Student: The target is large ribosomal subunit protein bL21 from Beijerinckia indica subsp. indica.

Target sequence: MFAVIKTGGKQYSVAADDIITVMTLQGEPGDAVTFDSVLMLAGEGEPKIGAPFIAGATVSGEIVEQTRGPKVISFKKRRRQNSKRKRGHRQDLTLVKITGINA

Starting nanobody sequence: QVQLQESGGGLVQAGGSLRLSCTYSGQTDSIYLMGWFRQAPGKERETVATINFETGRTQYADAVKGRFTISRDNAKDTVYLEMNSLKPEDTAVYYCASVQVDYYGGTQMNWGQGTQVTVSS

The two are predicted to dock like this:
Amino acid sequence: MFAVIKTGGKQYSVAADDIITVMTLQGEPGDAVTFDSVLMLAGEGEPKIGAPFIAGATVSGEIVEQTRGPKVISFKKRRRQNSKRKRGHRQDLTLVKITGINA
Amino acid sequence: QVQLQESGGGLVQAGGSLRLSCTYSGQTDSIYLMGWFRQAPGKERETVATINFETGRTQYADAVKGRFTISRDNAKDTVYLEMNSLKPEDTAVYYCASVQVDYYGGTQMNWGQGTQVTVSS
């Protein structure tokens, strides 16, 4: 069985025991999370498609790590400063282990 | 809208191999994933294999793992199902399907006409 979920403006196709990297979620490693925006379920029976979401369907996960993505470099030039300053920005991300798909 | 055309079904002996093809056309930029599904007589249609168009990730039903391979050829707008070590229980109508996510976040599923695969003992 797998599901397609939508979170943080992106879609993820997931199965149990998968680890996915999503936009940051509140919580600590070990905390349970629930994804309730399920677009699709597929498995041994007829596939289900949401309109836009499947009512009552959820995907359960557990926070594994709060982390940051690759460094993104941005430049700011200010009129009173004649310096080019590189400031590394990283997106806050959350690693989630998928623990179950609840139809 | 997405249009799907399946080919490659037929009669094959147990232990044999078969390759199904599904050519997709139309508004194909919205395809999020494609897959193969099958329905044996008197049974519900079940998932066989899927391929995610964003990531290339494949998924398989347990009954076909290690025997079937789904793949995509972007140049030919075609998804394949290579079926090896075929068993009589693989006998079914095989359907290609596409899953689209539209601009407004809705999800649509389109189906091919189905192609018969018959595996004789």
């Amino acid at each position: 069985m797998f599901a397609v979920i939508k979170t943080g403006g992106k879609q993820y196709s997931v199965a149990a025991d998968d680890i996915i990297t999503v936009m940051t979620l509140q919580g600590e490693p070990g905390d349970a999370v629930t994804f309730d925006s399920v677009l699709m379920l597929a498995g041994e029976g007829e596939p289900k498609i949401g309109a836009p979401f499947i009512a009552g369907a959820t995907v359960s996960g557990e926070i594994v790590e709060q982390t940051r993505g690759p460094k993104v470099i941005s430049f700011k030039k200010r009129r009173r400063q004649n310096s080019k300053r590189k400031r590394g920005h990283r997106q806050d991300l959350t690693l989630v282990k998928i623990t179950g798909i609840n139809a | 809208q997405v249009q799907l055309q399946e080919s490659g079904g037929g009669l094959v002996q147990a232990g044999g191999s078969l390759r199904l093809s599904c050519t997709y056309s139309g508004q194909t930029d919205s395809i999020y994933l494609m897959g193969w599904f099958r329905q044996a007589p008197g049974k519900e249609r079940e998932t066989v294999a899927t391929i995610n168009f964003e990531t290339g990730r494949t998924q398989y039903a347990d009954a076909v793992k290690g025997r079937f391979t789904i793949s995509r050829d972007n140049a030919k707008d075609t998804v394949y199902l290579e079926m090896n070590s075929l068993k009589p229980e693989d006998t079914a109508v095989y359907y290609c399907a596409s899953v689209q996510v539209d601009y407004y976040g809705g999800t649509q599923m389109n189906w091919g006409q189905g192609t018969q695969v018959t595996v004789s003992s």

Tutor: All the structures and binding outcomes we discuss are computed predictions, not measurements.

Student: What does Q100→E do in the binder's CDR3?

Tutor: Predicted binding is greatly reduced. Q100 has no steady contact with the target, and the glutamate variant cannot be placed with confidence. The new negative charge may be unwelcome, but the contacts don't explain the loss.

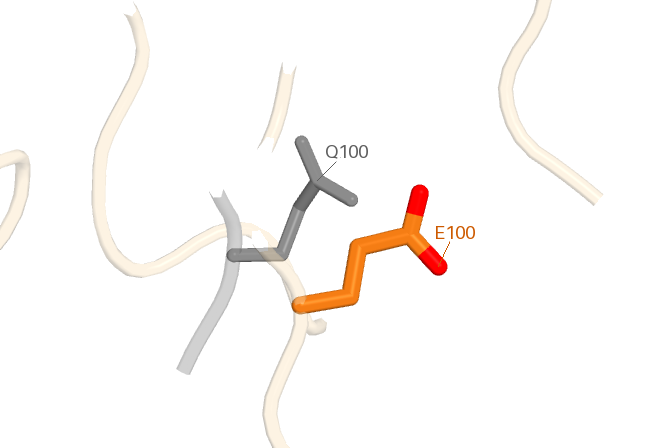
Q100→E, with the old side chain gray and the new one orange; target residues, blue in close-ups, are too distant to appear here. Only one of the repeated predictions is pictured each time, with dashes for its possible hydrogen bonds; the text counts only contacts that most of the models share.

Student: And T107→V, also in CDR3?

Tutor: This variant ranks higher and becomes the parent, the design that further edits build on. Threonine rests against target I49, while valine touches both I49 and L39. Swapping a hydroxyl for a methyl keeps the branched shape and probably suits these hydrophobic neighbors better.

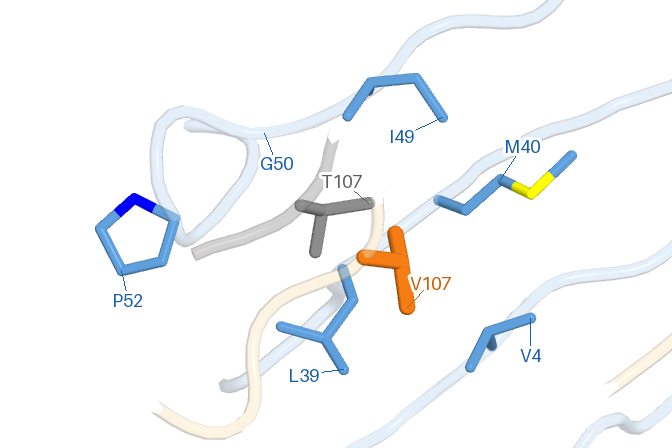
T107→V among target V4, L39, M40, I49, G50 and P52.

Student: How does L33→R fare in CDR1?

Tutor: It is predicted to be neutral, so the parent stays. Leucine only grazes target F2, V4 and S13. Arginine lies against F2, hydrogen-bonds to S13 and forms a salt bridge with target D18. Nearby contacts also rearrange: binder Y32 gains a hydrogen bond to target Q11 but loses those to the backbone of Q11, Y12 and S13. The gains and losses may cancel.

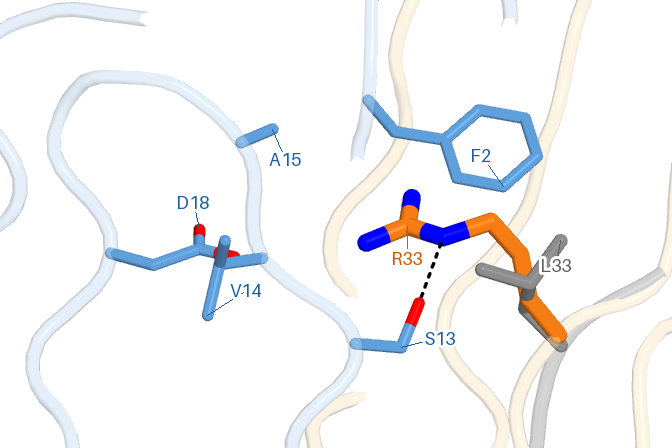
L33→R with target F2, S13, V14, A15 and D18, the old binder overlaid on the new pose.

Student: What about N52→Q in CDR2?

Tutor: The calculation strongly disfavors it. Asparagine hydrogen-bonds to target S13, whereas glutamine merely brushes Q11 and S13. The extra methylene probably carries the amide out of position, and a new hydrogen bond from binder Q59 to target D18 does not make up for it.

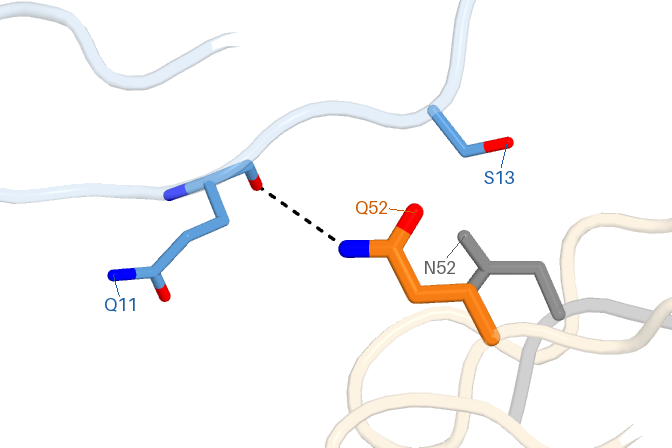
N52→Q beside target Q11 and S13.

Student: And N52→Y at the same position?

Tutor: That ranks far lower than the parent. The amide that bonds to target S13 is gone, and no reliable binding arrangement emerges. Together, the two replacements suggest that this site needs a short polar side chain with asparagine's reach.

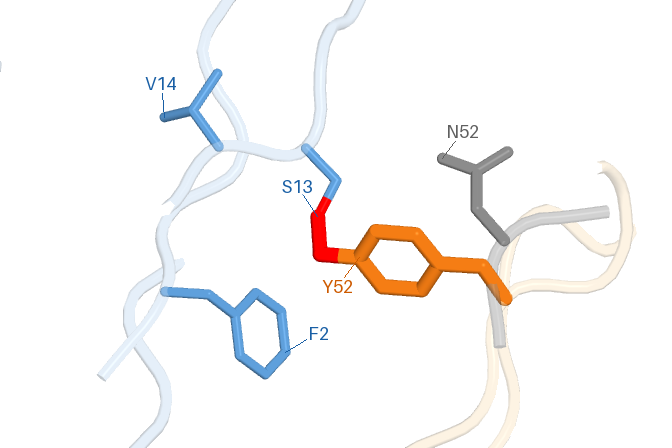
N52→Y with target F2, S13 and V14.

Student: What happens with Y104→E in CDR3?

Tutor: Predicted binding is essentially unchanged, and the parent keeps tyrosine. Either side chain only skims target K6. Glutamate could in principle pair with that lysine, but no salt bridge appears.

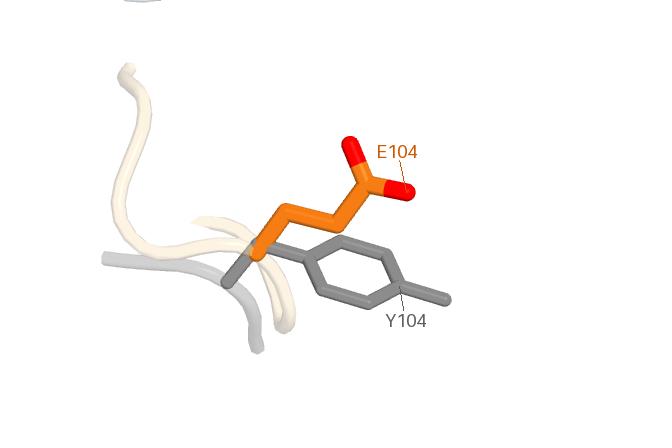
Y104→E, with no target residue near enough to draw.

Student: What about V101→Y in that loop?

Tutor: It is predicted to weaken binding sharply. Valine sits against target Q11, but the tyrosine variant has no trustworthy placement. With no new contacts to inspect, we cannot tell from this variant which feature of tyrosine is responsible.

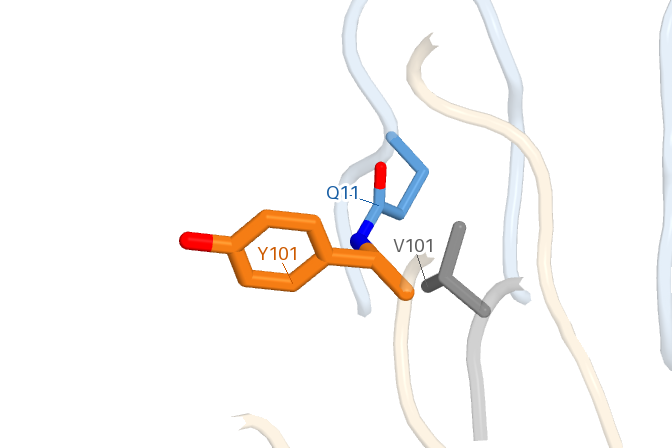
V101→Y next to target Q11.

Student: Back in CDR1, what does Y32→F do?

Tutor: Predicted binding is improved, and the parent now carries T107→V + Y32→F. Tyrosine lies against target V4, Q11 and Y12 and hydrogen-bonds to the backbone of Q11, Y12 and S13. Phenylalanine gives up those bonds, keeps the packing and extends it to S13. The ring seems to be what matters; the hydroxyl's bonds may not repay the cost of taking it out of water.

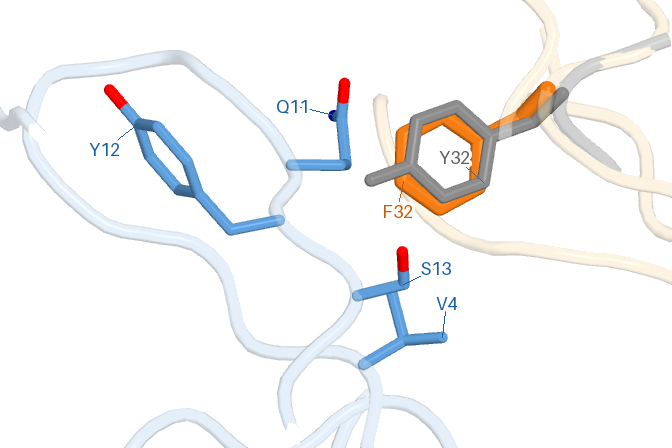
Y32→F against target V4, Q11, Y12 and S13.

Student: How does V99→N in CDR3 compare?

Tutor: It is predicted to be highly deleterious. Valine contacts target M40, and with asparagine the position of the binder becomes uncertain. A polar amide is probably a poor partner for that nonpolar methionine.

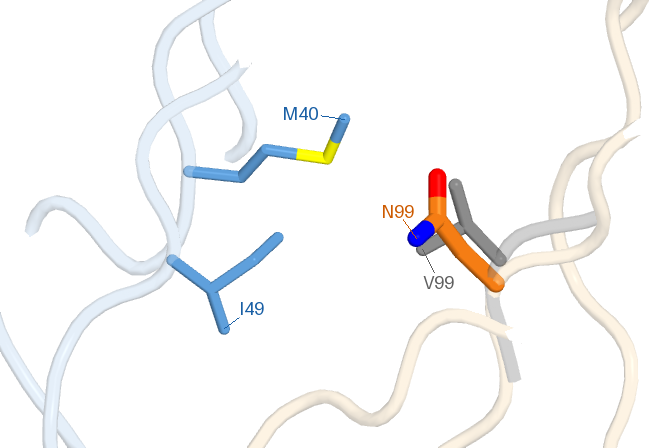
V99→N near target M40 and I49.

Student: And R57→F in CDR2?

Tutor: The variant ranks about level with the parent and is not kept. In the parent, arginine hydrogen-bonds to the backbone of target I19, while phenylalanine finds no lasting contact. That bond apparently contributes little.

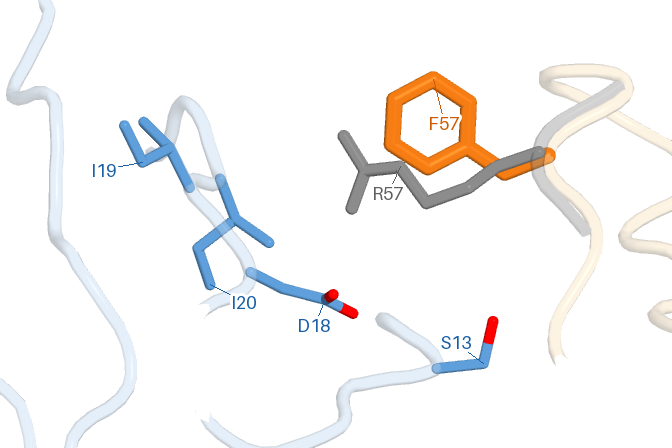
R57→F with target S13, D18, I19 and I20.

Student: What does V107→G do in CDR3?

Tutor: Predicted binding is reduced by a wide margin. Valine nestles against target L39 and I49, but glycine makes only glancing contact with them and with G50 and P52. The order of valine, then threonine, then glycine suggests that this patch rewards being covered by nonpolar atoms. Glycine may also loosen the loop.

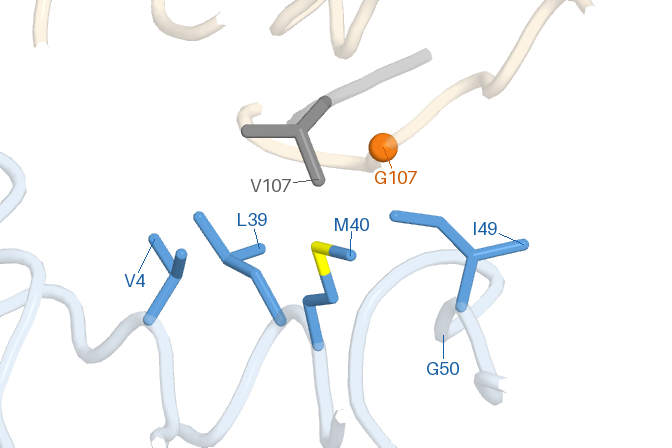
V107→G among target V4, L39, M40, I49 and G50.

Student: Returning to CDR2, what about R57→N?

Tutor: The calculation neither favors nor disfavors it, so arginine stays. Asparagine also drops the bond to the backbone of target I19 and makes no stable contact of its own. Since charged, aromatic and small polar residues rank alike, this position probably carries little of the interface.

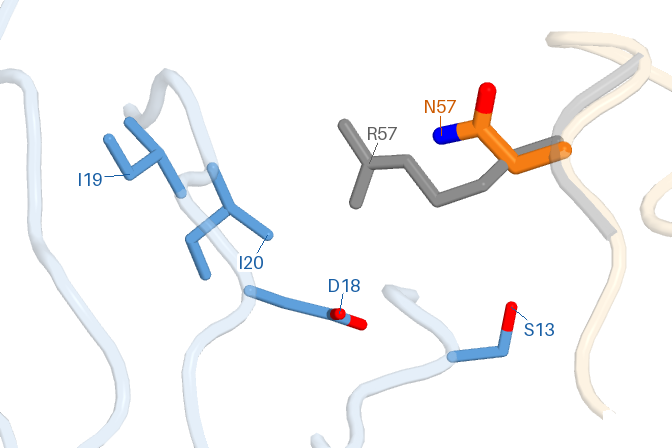
R57→N with target S13, D18, I19 and I20.

Student: And Q59→K nearby?

Tutor: Predicted binding is about the same, and the edit is not carried forward. Glutamine's hydrogen bond to target D18 becomes a salt bridge with lysine. Meanwhile, binder N52 loses its bond to target S13, and binder E44 loses one to the backbone of target E46. Those losses may offset whatever the charge pair offers.

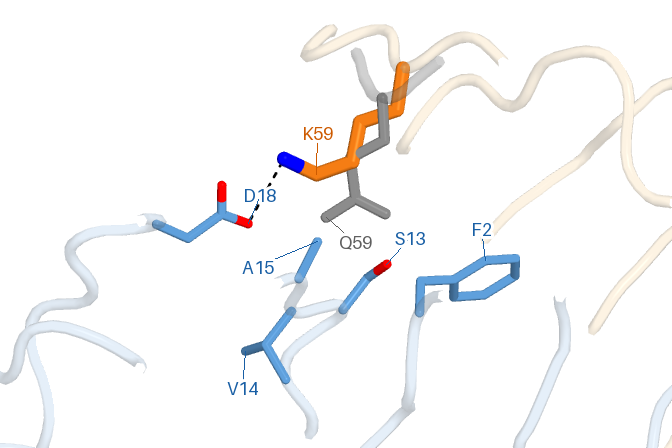
Q59→K with target F2, S13, V14, A15 and D18.

Student: What comes of T50→S, also in CDR2?

Tutor: It is favored by the calculation and joins T107→V + Y32→F in the parent. Both threonine and serine lean on target F2, so the direct contact doesn't explain the gain. Elsewhere, binder T47 now meets target A42, binder Q59 meets target A15, and the backbone of binder Y103 hydrogen-bonds to target K6, although binder E44 loses its bond to the backbone of target E46. Removing a methyl may let the two surfaces settle together differently.

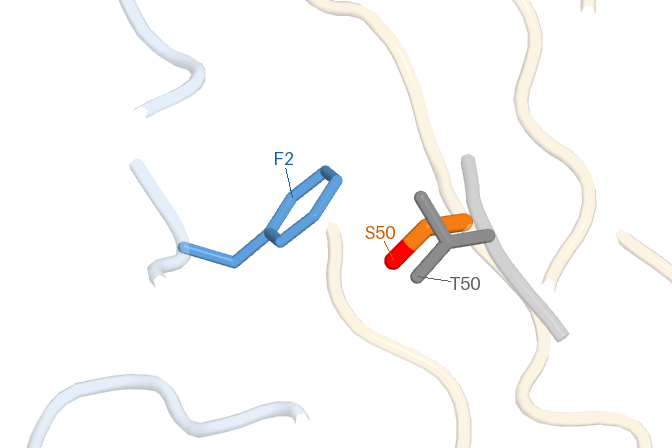
T50→S beside target F2.

Student: How about D102→S in CDR3?

Tutor: This one ranks lower. Aspartate hardly reaches target Q11, and serine has no persistent contact, so the effect is probably indirect. The hydrogen bond to target K6 moves from the backbone of binder Y103 to that of G105. Binder V107 also loses contact with target M40, as does binder T47 with target A42. Aspartate may help hold the loop's shape.

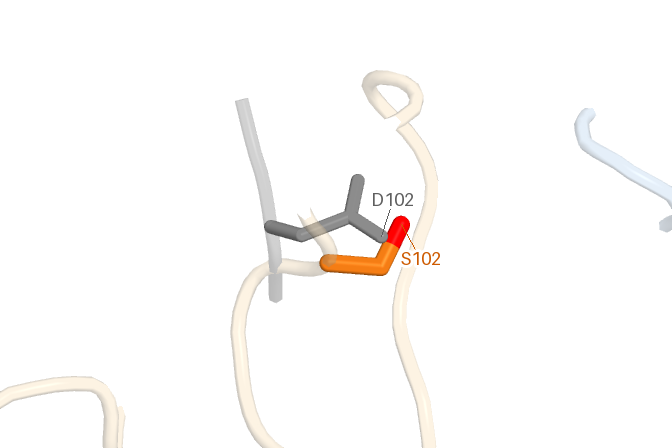
D102→S, with no target residue close enough to show.

Student: And V101→F in the same loop?

Tutor: It is predicted to be neutral, so valine remains. Phenylalanine keeps the contact with target Q11 and adds V4 and L39. However, binder Y103 loses its backbone bond to target K6, and binder E44 comes away from target G45. Because this ring is tolerated, size alone is unlikely to explain the tyrosine result. The hydroxyl may be the trouble, though the two variants have different parents.

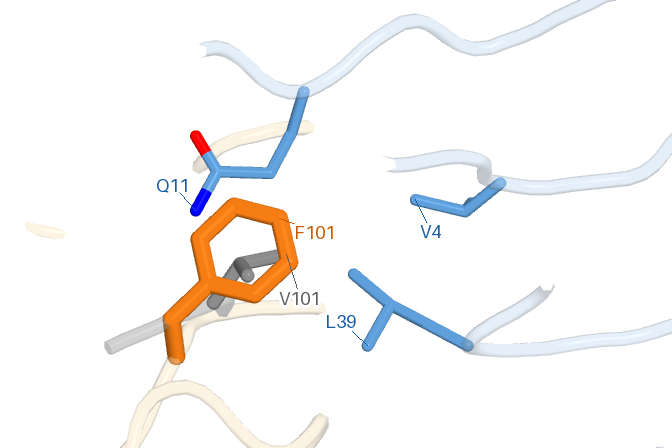
V101→F with target V4, Q11 and L39.

Student: Which design comes out best overall?

Tutor: The one with Y32→F + T50→S + T107→V. It ranks far higher than the starting nanobody, and its interface is predicted with confidence.

Final sequence: QVQLQESGGGLVQAGGSLRLSCTYSGQTDSIFLMGWFRQAPGKERETVASINFETGRTQYADAVKGRFTISRDNAKDTVYLEMNSLKPEDTAVYYCASVQVDYYGGVQMNWGQGTQVTVSS

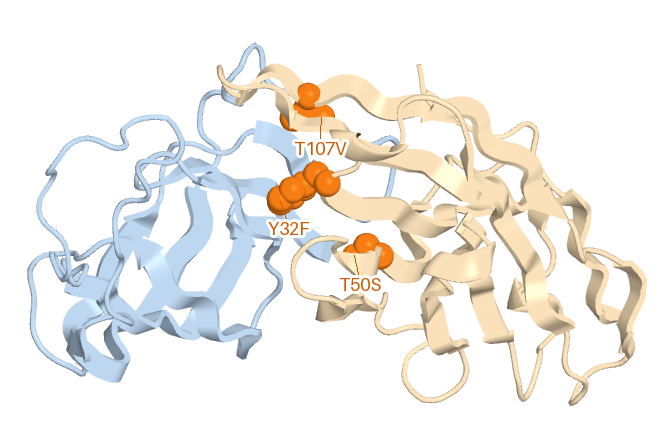
The whole final complex, with the target pale blue, the binder pale orange and the side chains that differ from the start as orange spheres.

Student: So what does this target want from a binder?

Tutor: The predictions favor nonpolar cover for target L39, M40 and I49, with valine at binder positions 99 and 107. Against target V4 and the strand from Q11 to S13, they prefer phenylalanine to tyrosine at binder position 32. In CDR2, they favor a small serine at 50, beside target F2, and asparagine at 52 to bond with target S13.

Other modelled contacts are untested by these edits. Binder F37, M109 and W111 gather around target P47, while framework residues R45 and T47 form backbone hydrogen bonds with target E46 and G43, respectively.

In the binder, the predictions argue against glutamine or tyrosine at 52, asparagine at 99, glutamate at 100, tyrosine at 101, serine at 102 and glycine at 107. Positions 100 and 102 show that a residue can matter with little or no target contact. Positions 57 and 104 tolerate the replacements tried, and new salt bridges to target D18 bring no net predicted gain. What the calculation favors is close, mostly nonpolar packing, with the hydrogen bond from binder N52 kept in place.